Replacements in a nanobody against a Methylobacter helix-turn-helix protein

A lone phenylalanine stands out among the small and charged residues of this site, on a helix-turn-helix domain-containing protein from Methylobacter sp. BBA5.1.

Target, possibly one domain of the protein: MSDIAPTSVAFPVNGTEKLAAKKYIVRLSKEERNDLEGLVRRGKAVAYKRLHAEILLKADVSPLGGQWTDRQISEAFGISTRTVERVRQRLVEKGLEAALERAKQQ

Starting nanobody (VHH): QVQLVESGGGLVQAGGSLRLSCAASGSISNILVMGWYRQAPGKQRELVATINFEGDTDYADSVKGRFTISRDNAKNTVYLQMNSLKPEDTAVYYCRHLIERSGGLHNYWGQGTQVTVSS

Here is the predicted structure of the unmutated complex.
């Protein structure tokens, strides 16, 4: 059984690391959250953008955000914690549109 | 409609090597992430290695430097090269793929392949 879109946190949010110790903190504005939630609800969103949107919604430390650790996000989607951190980094450094795009193909 | 088939497991002496393969078949379009997990008797299933669509890899600390994940996109196949095997690597190894289908992202799991490392 595949299950990608849980609506609740399955893990404790107080993992082995403090949020303030993370190098790229995702804190979504209302507008950014609305955009991401809309993208996730669309049935025809490009798959990698949907994945990146889900990562950001889980990582968001604001009260309405998922507040998941990188490890929790990694386990839910089967991606590396480096990938999770890279998506967070792109949001912080380059904004929402940049974070939703795929990285330059090598 | 998507099937993952692992192969390459078996019995090997400590210090030896094995190469696991996981071939995906069926209606495959957007495989976003491929990975290997393992479960030893009495233990929780743990992540061993992942590789995403961008080529980024991640490894459990216990296997870094000994295991290498790679993929062949033309064959929809992911590999796990396991070197310097130890008795504690004994487990059932499962492959996992995150695949886009029907407008959503779905995890698929193989049935597992046994790896036994004798001392």
């Amino acid at each position: 059984m595949s299950d990608i879109a849980p609506t609740s946190v399955a893990f404790p949010v107080n993992g082995t690391e403090k949020l303030a110790a993370k190098k790229y903190i995702v804190r979504l504005s209302k507008e950014e959250r609305n955009d991401l939630e809309g993208l996730v609800r669309r049935g025809k969103a490009v798959a990698y953008k949907r994945l990146h949107a889900e990562i950001l919604l889980k990582a968001d430390v604001s009260p309405l955000g998922g507040q998941w650790t990188d490890r929790q996000i990694s386990e839910a989607f089967g991606i590396s914690t480096r990938t999770v951190e890279r998506v967070r980094q792109r949001l912080v450094e380059k904004g929402l549109e940049a974070a939703l795009e795929r990285a330059k193909q090598q | 409609q998507v099937q993952l088939v692992e192969s390459g497991g078996g019995l090997v002496q400590a210090g030896g090597s094995l190469r696991l393969s996981c071939a995906a078949s069926g209606s495959i379009s957007n495989i976003l992430v491929m990975g290997w997990y393992r479960q030893a008797p009495g233990k929780q299933r743990e992540l061993v290695a992942t590789i995403n669509f961008e080529g980024d890899t991640d490894y459990a600390d216990s296997v870094k430097g000994r295991f290498t994940i790679s993929r062949d996109n033309a064959k929809n196949t992911v590999y796990l090269q396991m070197n310097s095997l130890k008795p504690e690597d004994t487990a059932v190894y499962y492959c996992r793929h995150l695949i886009e289908r029907s407008g959503g992202l779905h995890n698929y799991w193989g049935q597992g392949t046994q790896v036994t490392v004798s001392s």

Numbering is sequential along each chain, not by an antibody scheme. All structures and changes in binding were predicted, and none was measured. Each trial started from the current lead and was compared with it.

1. E54D, in CDR2, probably improved binding. The glutamate had rested against target A103 and hydrogen-bonded to its backbone. The shorter aspartate instead met target R102 in a salt bridge, presumably a better use of its charge. It was carried forward.

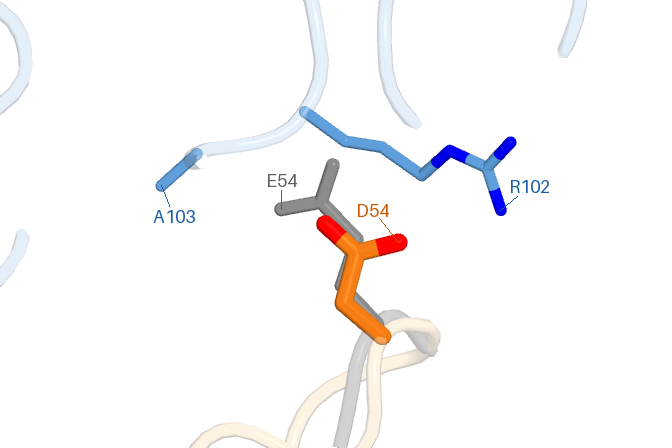
E54D near target R102 and A103, with the old binder overlaid on the new pose (old side chain gray, new orange, target residues blue). Throughout, dashed lines are the polar contacts of just the one model drawn; a bond that most other predictions lack is treated as absent in the text.

2. With L105N in CDR3, the binder was predicted to bind far worse. The leucine had lain against target L51 and F77, and the variant could not be placed reliably. A small polar amide is probably a poor cover for that greasy surface.

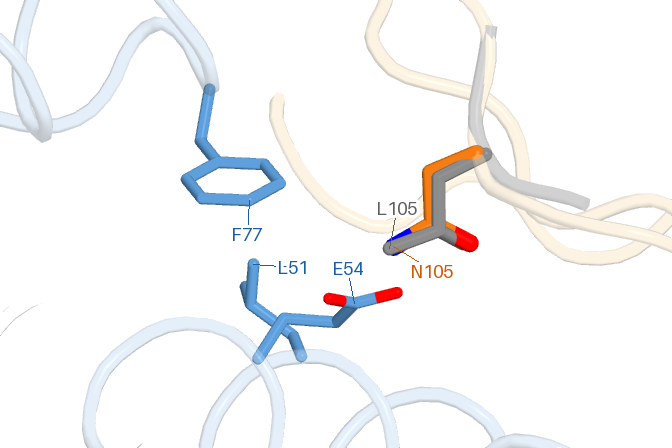
L105N overlaid on the earlier pose, with target L51, E54 and F77.

3. L32V, in CDR1: essentially no change in predicted binding. Leucine had touched target A47 and L51, while valine kept only L51, and binder N30 also left A47. A smaller hydrophobic residue seemed tolerable, but the current lead kept L32.

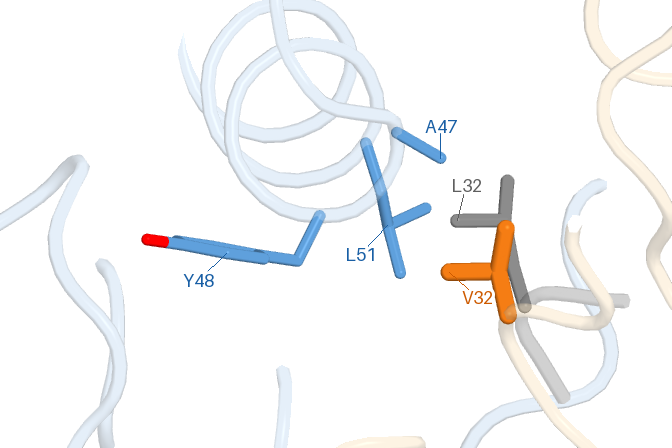
L32V with target A47, Y48 and L51.

4. Carrying D54G, the binder formed a far weaker modelled interaction than the current lead, with no dependable pose. Glycine offered nothing to replace the salt bridge with target R102, and it may also have loosened CDR2.

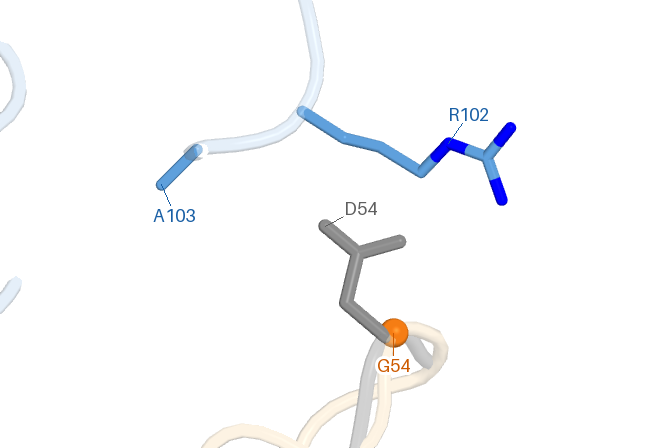
D54G overlaid on the earlier pose, with target R102 and A103.

5. E100D, in CDR3, was likely beneficial for binding. Glutamate had only rested on target A47, whereas aspartate also lay against R50 and formed a salt bridge with it. Binder L32 gained target Y48, though binder G103 lost its backbone hydrogen bond to R50. The shorter acid apparently placed its charge better and joined the current lead.

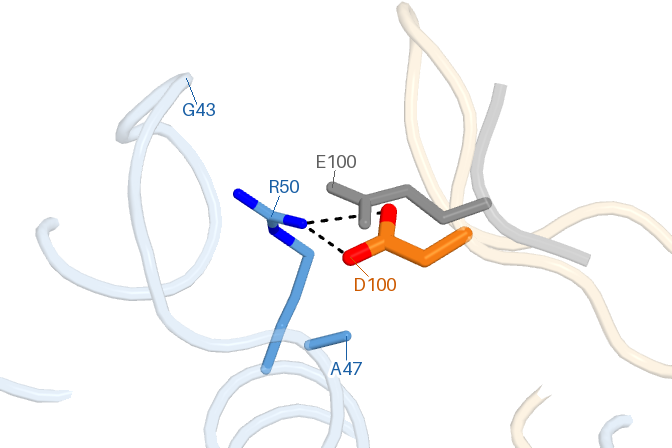
E100D with target G43, A47 and R50.

6. Predicted binding with T50E, D56E and D58Y, in CDR2, worsened greatly, and no reliable pose emerged. Binder T50 had grazed target G78 and S80. D56 and D58 had each paired with target R82 and R86, and D58 had also hydrogen-bonded to S80. Disturbing this charged network may explain the result, but no single replacement could be blamed.

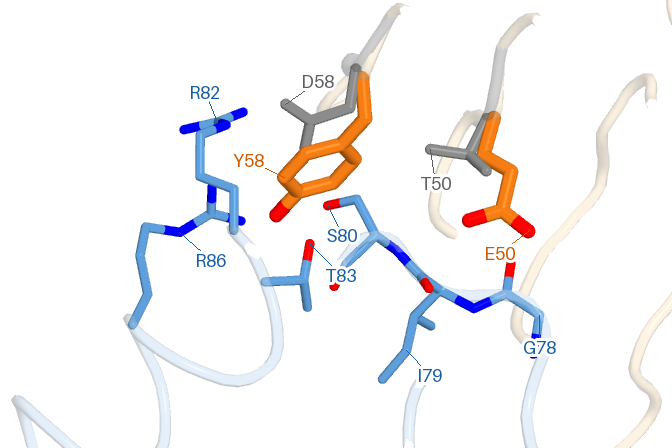
D58Y and T50E overlaid on the earlier pose, with target S80, R82, T83 and R86.

7. D100Q probably impaired binding severely, leaving the binder's position uncertain. Aspartate had sat against target A47 and R50. Glutamine can hydrogen-bond but is longer and neutral, so it could not preserve the R50 salt bridge.

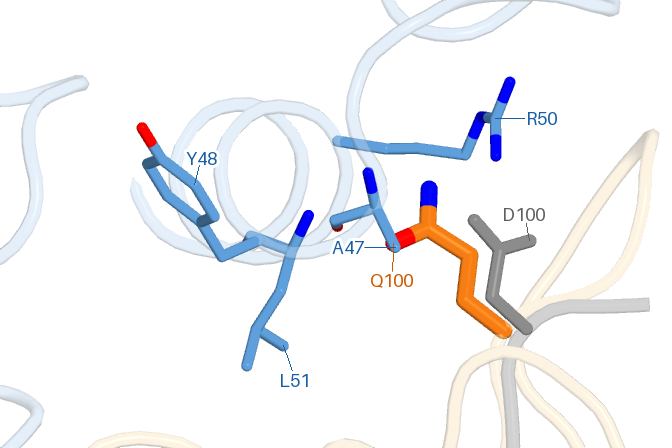
D100Q overlaid on the earlier pose, with target A47, Y48, R50 and L51.

8. If given D58G, the binder was expected to bind far worse, and it had no convincing pose. This removed the carboxylate that engaged target S80, R82 and R86. Losing D58 alone was therefore costly in the prediction, although glycine's flexibility may have contributed.

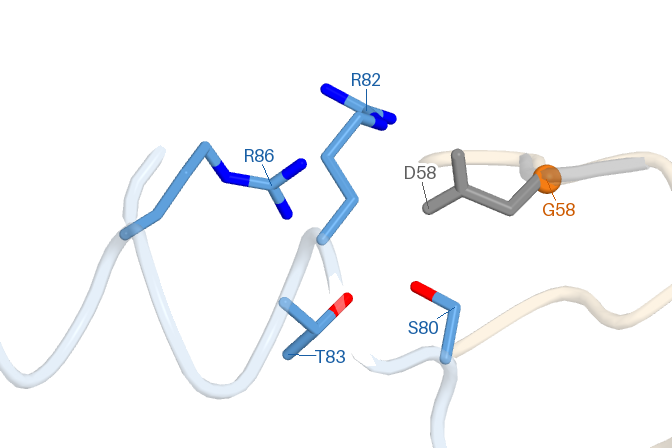
D58G overlaid on the earlier pose, with target S80, R82, T83 and R86.

9. F53L, in CDR2: a much worse predicted binder. The ring had nestled against target Y48 and R102, but leucine made no lasting contact. Binder L32 lost Y48 and L98 lost target L51, although D54 gained contact with R102. A flat aromatic face probably suits tyrosine and arginine neighbours better than a branched chain does.

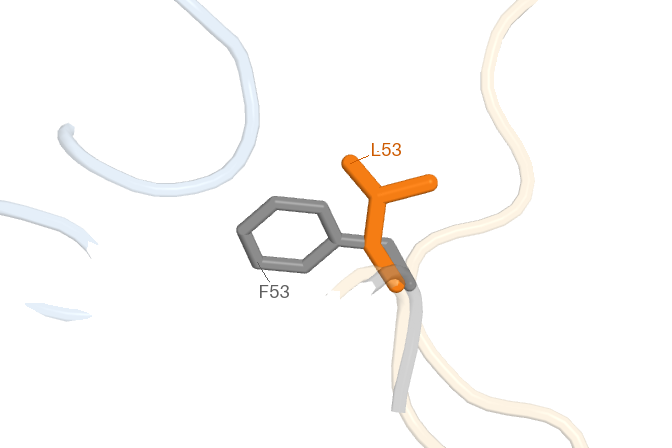
F53L with the old binder overlaid on the new pose and no target residue near enough to draw.

10. Carrying L105H, the binder had a far weaker computed interaction and no trustworthy placement. Histidine supplied bulk, but its polar ring probably matched target L51 and F77 poorly, much as asparagine had.

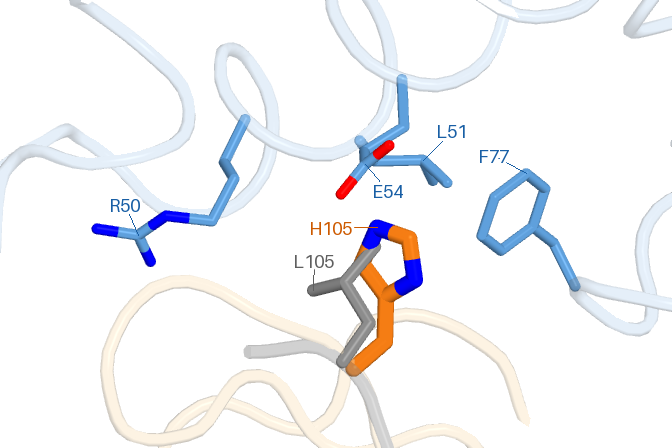
L105H overlaid on the earlier pose, with target R50, L51, E54 and F77.

11. L32P was likely detrimental to binding. Leucine had spanned target A47, Y48 and L51, and proline reached only A47, while framework L47 of the binder lost target S80. Unlike valine, proline gave up L51, and its rigid backbone may have distorted CDR1.

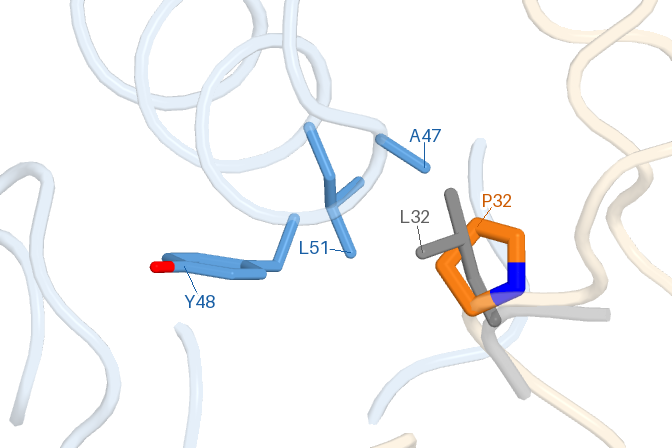
L32P with target A47, Y48 and L51.

12. Modelled binding with N107D, in CDR3, worsened sharply, and the pose became unreliable. Asparagine had hydrogen-bonded to the backbone of target A76. If its amide was donating to the carbonyl there, aspartate could not do the same and would face that oxygen with a negative charge.

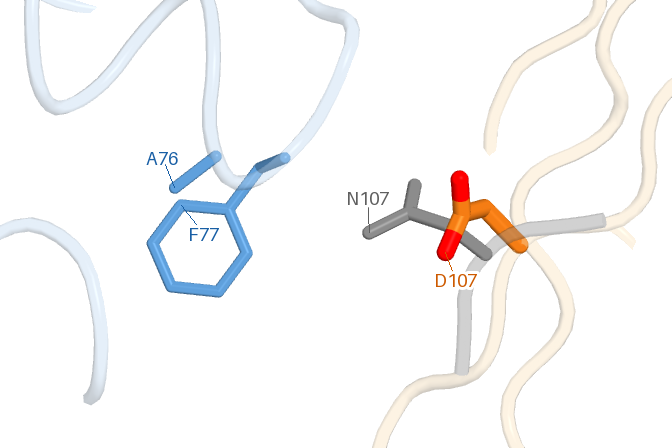
N107D with target A76 and F77.

13. V33N, in CDR1, probably weakened binding a great deal, and no credible pose was found. Valine had rested on target I79. Asparagine is similar in size, so the likely problem was a polar group against a hydrocarbon side chain.

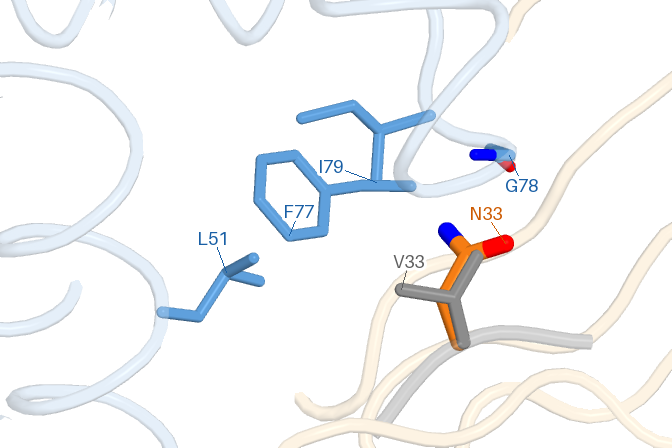
V33N with target L51, F77, G78 and I79.

14. With R96H, L98M and D100W in CDR3, the binder was predicted to bind far worse and could not be positioned with confidence. R96 had hydrogen-bonded to the backbone of target E75 and A76, L98 had covered L51 and F77, and D100 had paired with R50. Histidine lacks arginine's reach, methionine is more flexible than leucine, and tryptophan is bulky and uncharged, but their effects could not be separated.

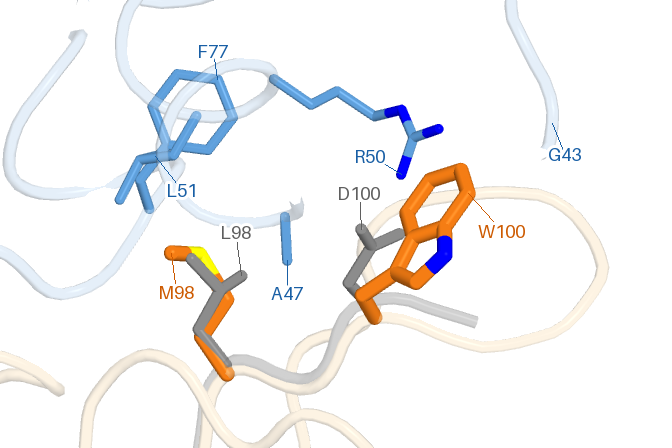
D100W and L98M overlaid on the earlier pose, with target A47, R50, L51 and F77.

15. D100P: a worse predicted binder. Proline kept target A47 but lost R50, while binder N30 left A47 and L32 left target L51. The missing salt bridge again fitted the outcome, though the contacts did not explain why proline cost less than glutamine.

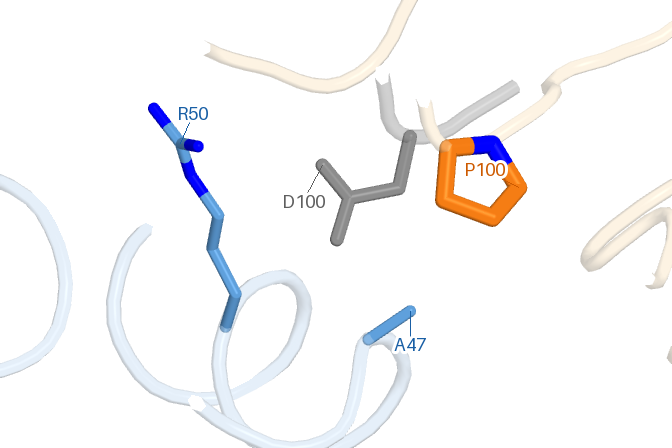
D100P with target A47 and R50.

16. Carrying N52L and F53Y in CDR2 and L105F in CDR3, the binder formed a stronger predicted interaction than the current lead. Position 52 stayed peripheral, brushing target I79 and T83 but no longer R86. Y53 kept Y48 and R102 and added a hydrogen bond to target H52. F105 lay against target R50 and L51 rather than L51 and F77, and its backbone paired with that of A5. Binder L98 lost L51, and D100 lay less snugly against R50 but kept the salt bridge. Either aromatic replacement could have helped, but neither was tested alone. All three were carried forward.

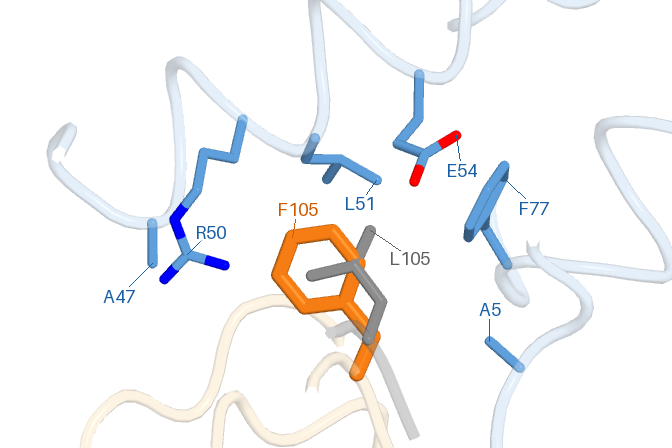
L105F with target A5, R50, L51 and F77.

17. D54T was likely detrimental to binding. By now the aspartate only grazed target R102, A103 and Q106. Threonine settled against R102, but binder Y53 lost both R102 and its H52 hydrogen bond, and L32 lost Y48. New links from binder Y59 and D61 to target R82 did not compensate. An acid here may help by attracting R102 and positioning the neighbouring ring.

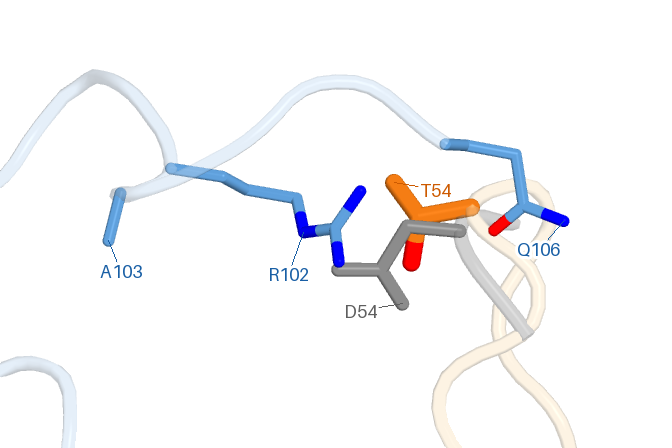
D54T with target R102, A103 and Q106.

18. Predicted binding with L52E, D100Y and Y108G worsened greatly. E52 gained a hydrogen bond to target T83, and Y100 traded the R50 salt bridge for a hydrogen bond and close contact. G108, in CDR3, lost tyrosine's hold on target S2. Binder Y53 lost H52, although Y59 and D61 reached R82 and L98 regained L51. The lost charge at 100 fitted earlier trials but was not isolated.

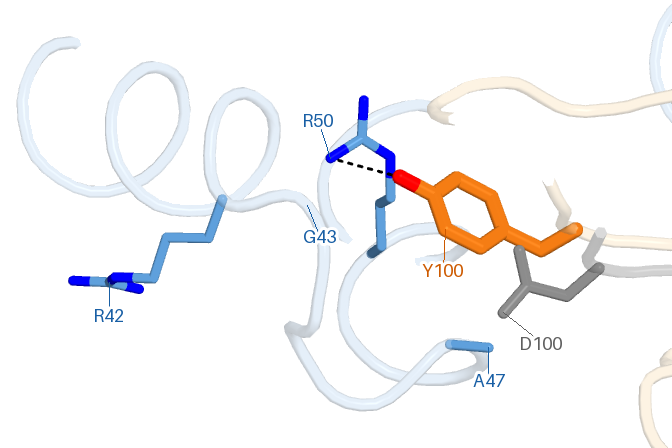
D100Y with target R42, G43, A47 and R50.

19. L98E, in CDR3, probably impaired binding severely. Glutamate still touched target F77, but set a charge against a nonpolar ring. Binder L32 lost Y48 and L51, and F105 lost its backbone bond to A5. The Y59 and D61 links to target R82 appeared again without offsetting these losses.

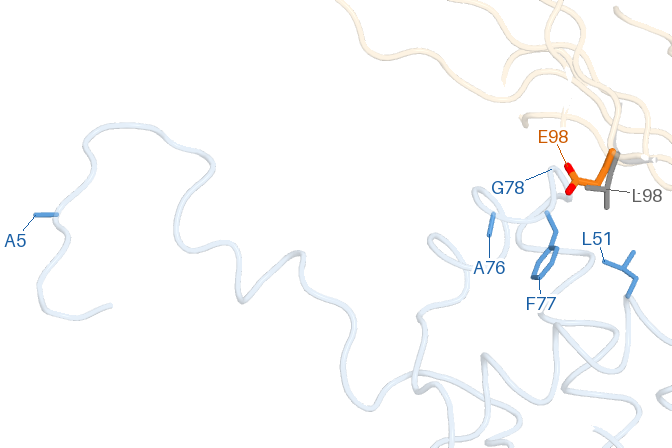
L98E with target A5, L51, A76 and F77.

The best design came from trial 16. It carried N52L, F53Y, E54D, E100D and L105F, and was predicted to bind far better than the start, with a confidently modelled interface.

Final sequence: QVQLVESGGGLVQAGGSLRLSCAASGSISNILVMGWYRQAPGKQRELVATILYDGDTDYADSVKGRFTISRDNAKNTVYLQMNSLKPEDTAVYYCRHLIDRSGGFHNYWGQGTQVTVSS

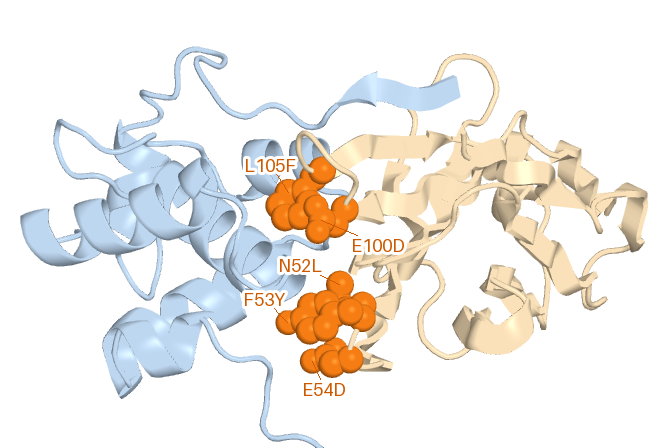
The final complex, target pale blue and binder pale orange, with side chains that differ from the start as orange spheres.

For this target, the predictions favored a hydrophobic centre. Binder positions 32, 33, 98 and 105 covered target L51, I79 and F77, with leucine or valine at 32, valine at 33, leucine at 98, and leucine or phenylalanine at 105. Position 53 favored an aromatic ring against target Y48 and R102, with tyrosine also reaching H52.

Around that centre, they favored short acids facing the target's arginines: D100 at R50, D58 alongside D56 at R82 and R86, and D54 near R102. Binder R96 and N107 held the target backbone around A76, and binder residues 105 to 109 ran along the target's N-terminal strand, though only N107's polar role was probed alone.

The predictions argued against polar or charged residues at 33, 98 and 105, proline at 32, leucine at 53, aspartate at 107, and removing the charge at 54, 58 or 100.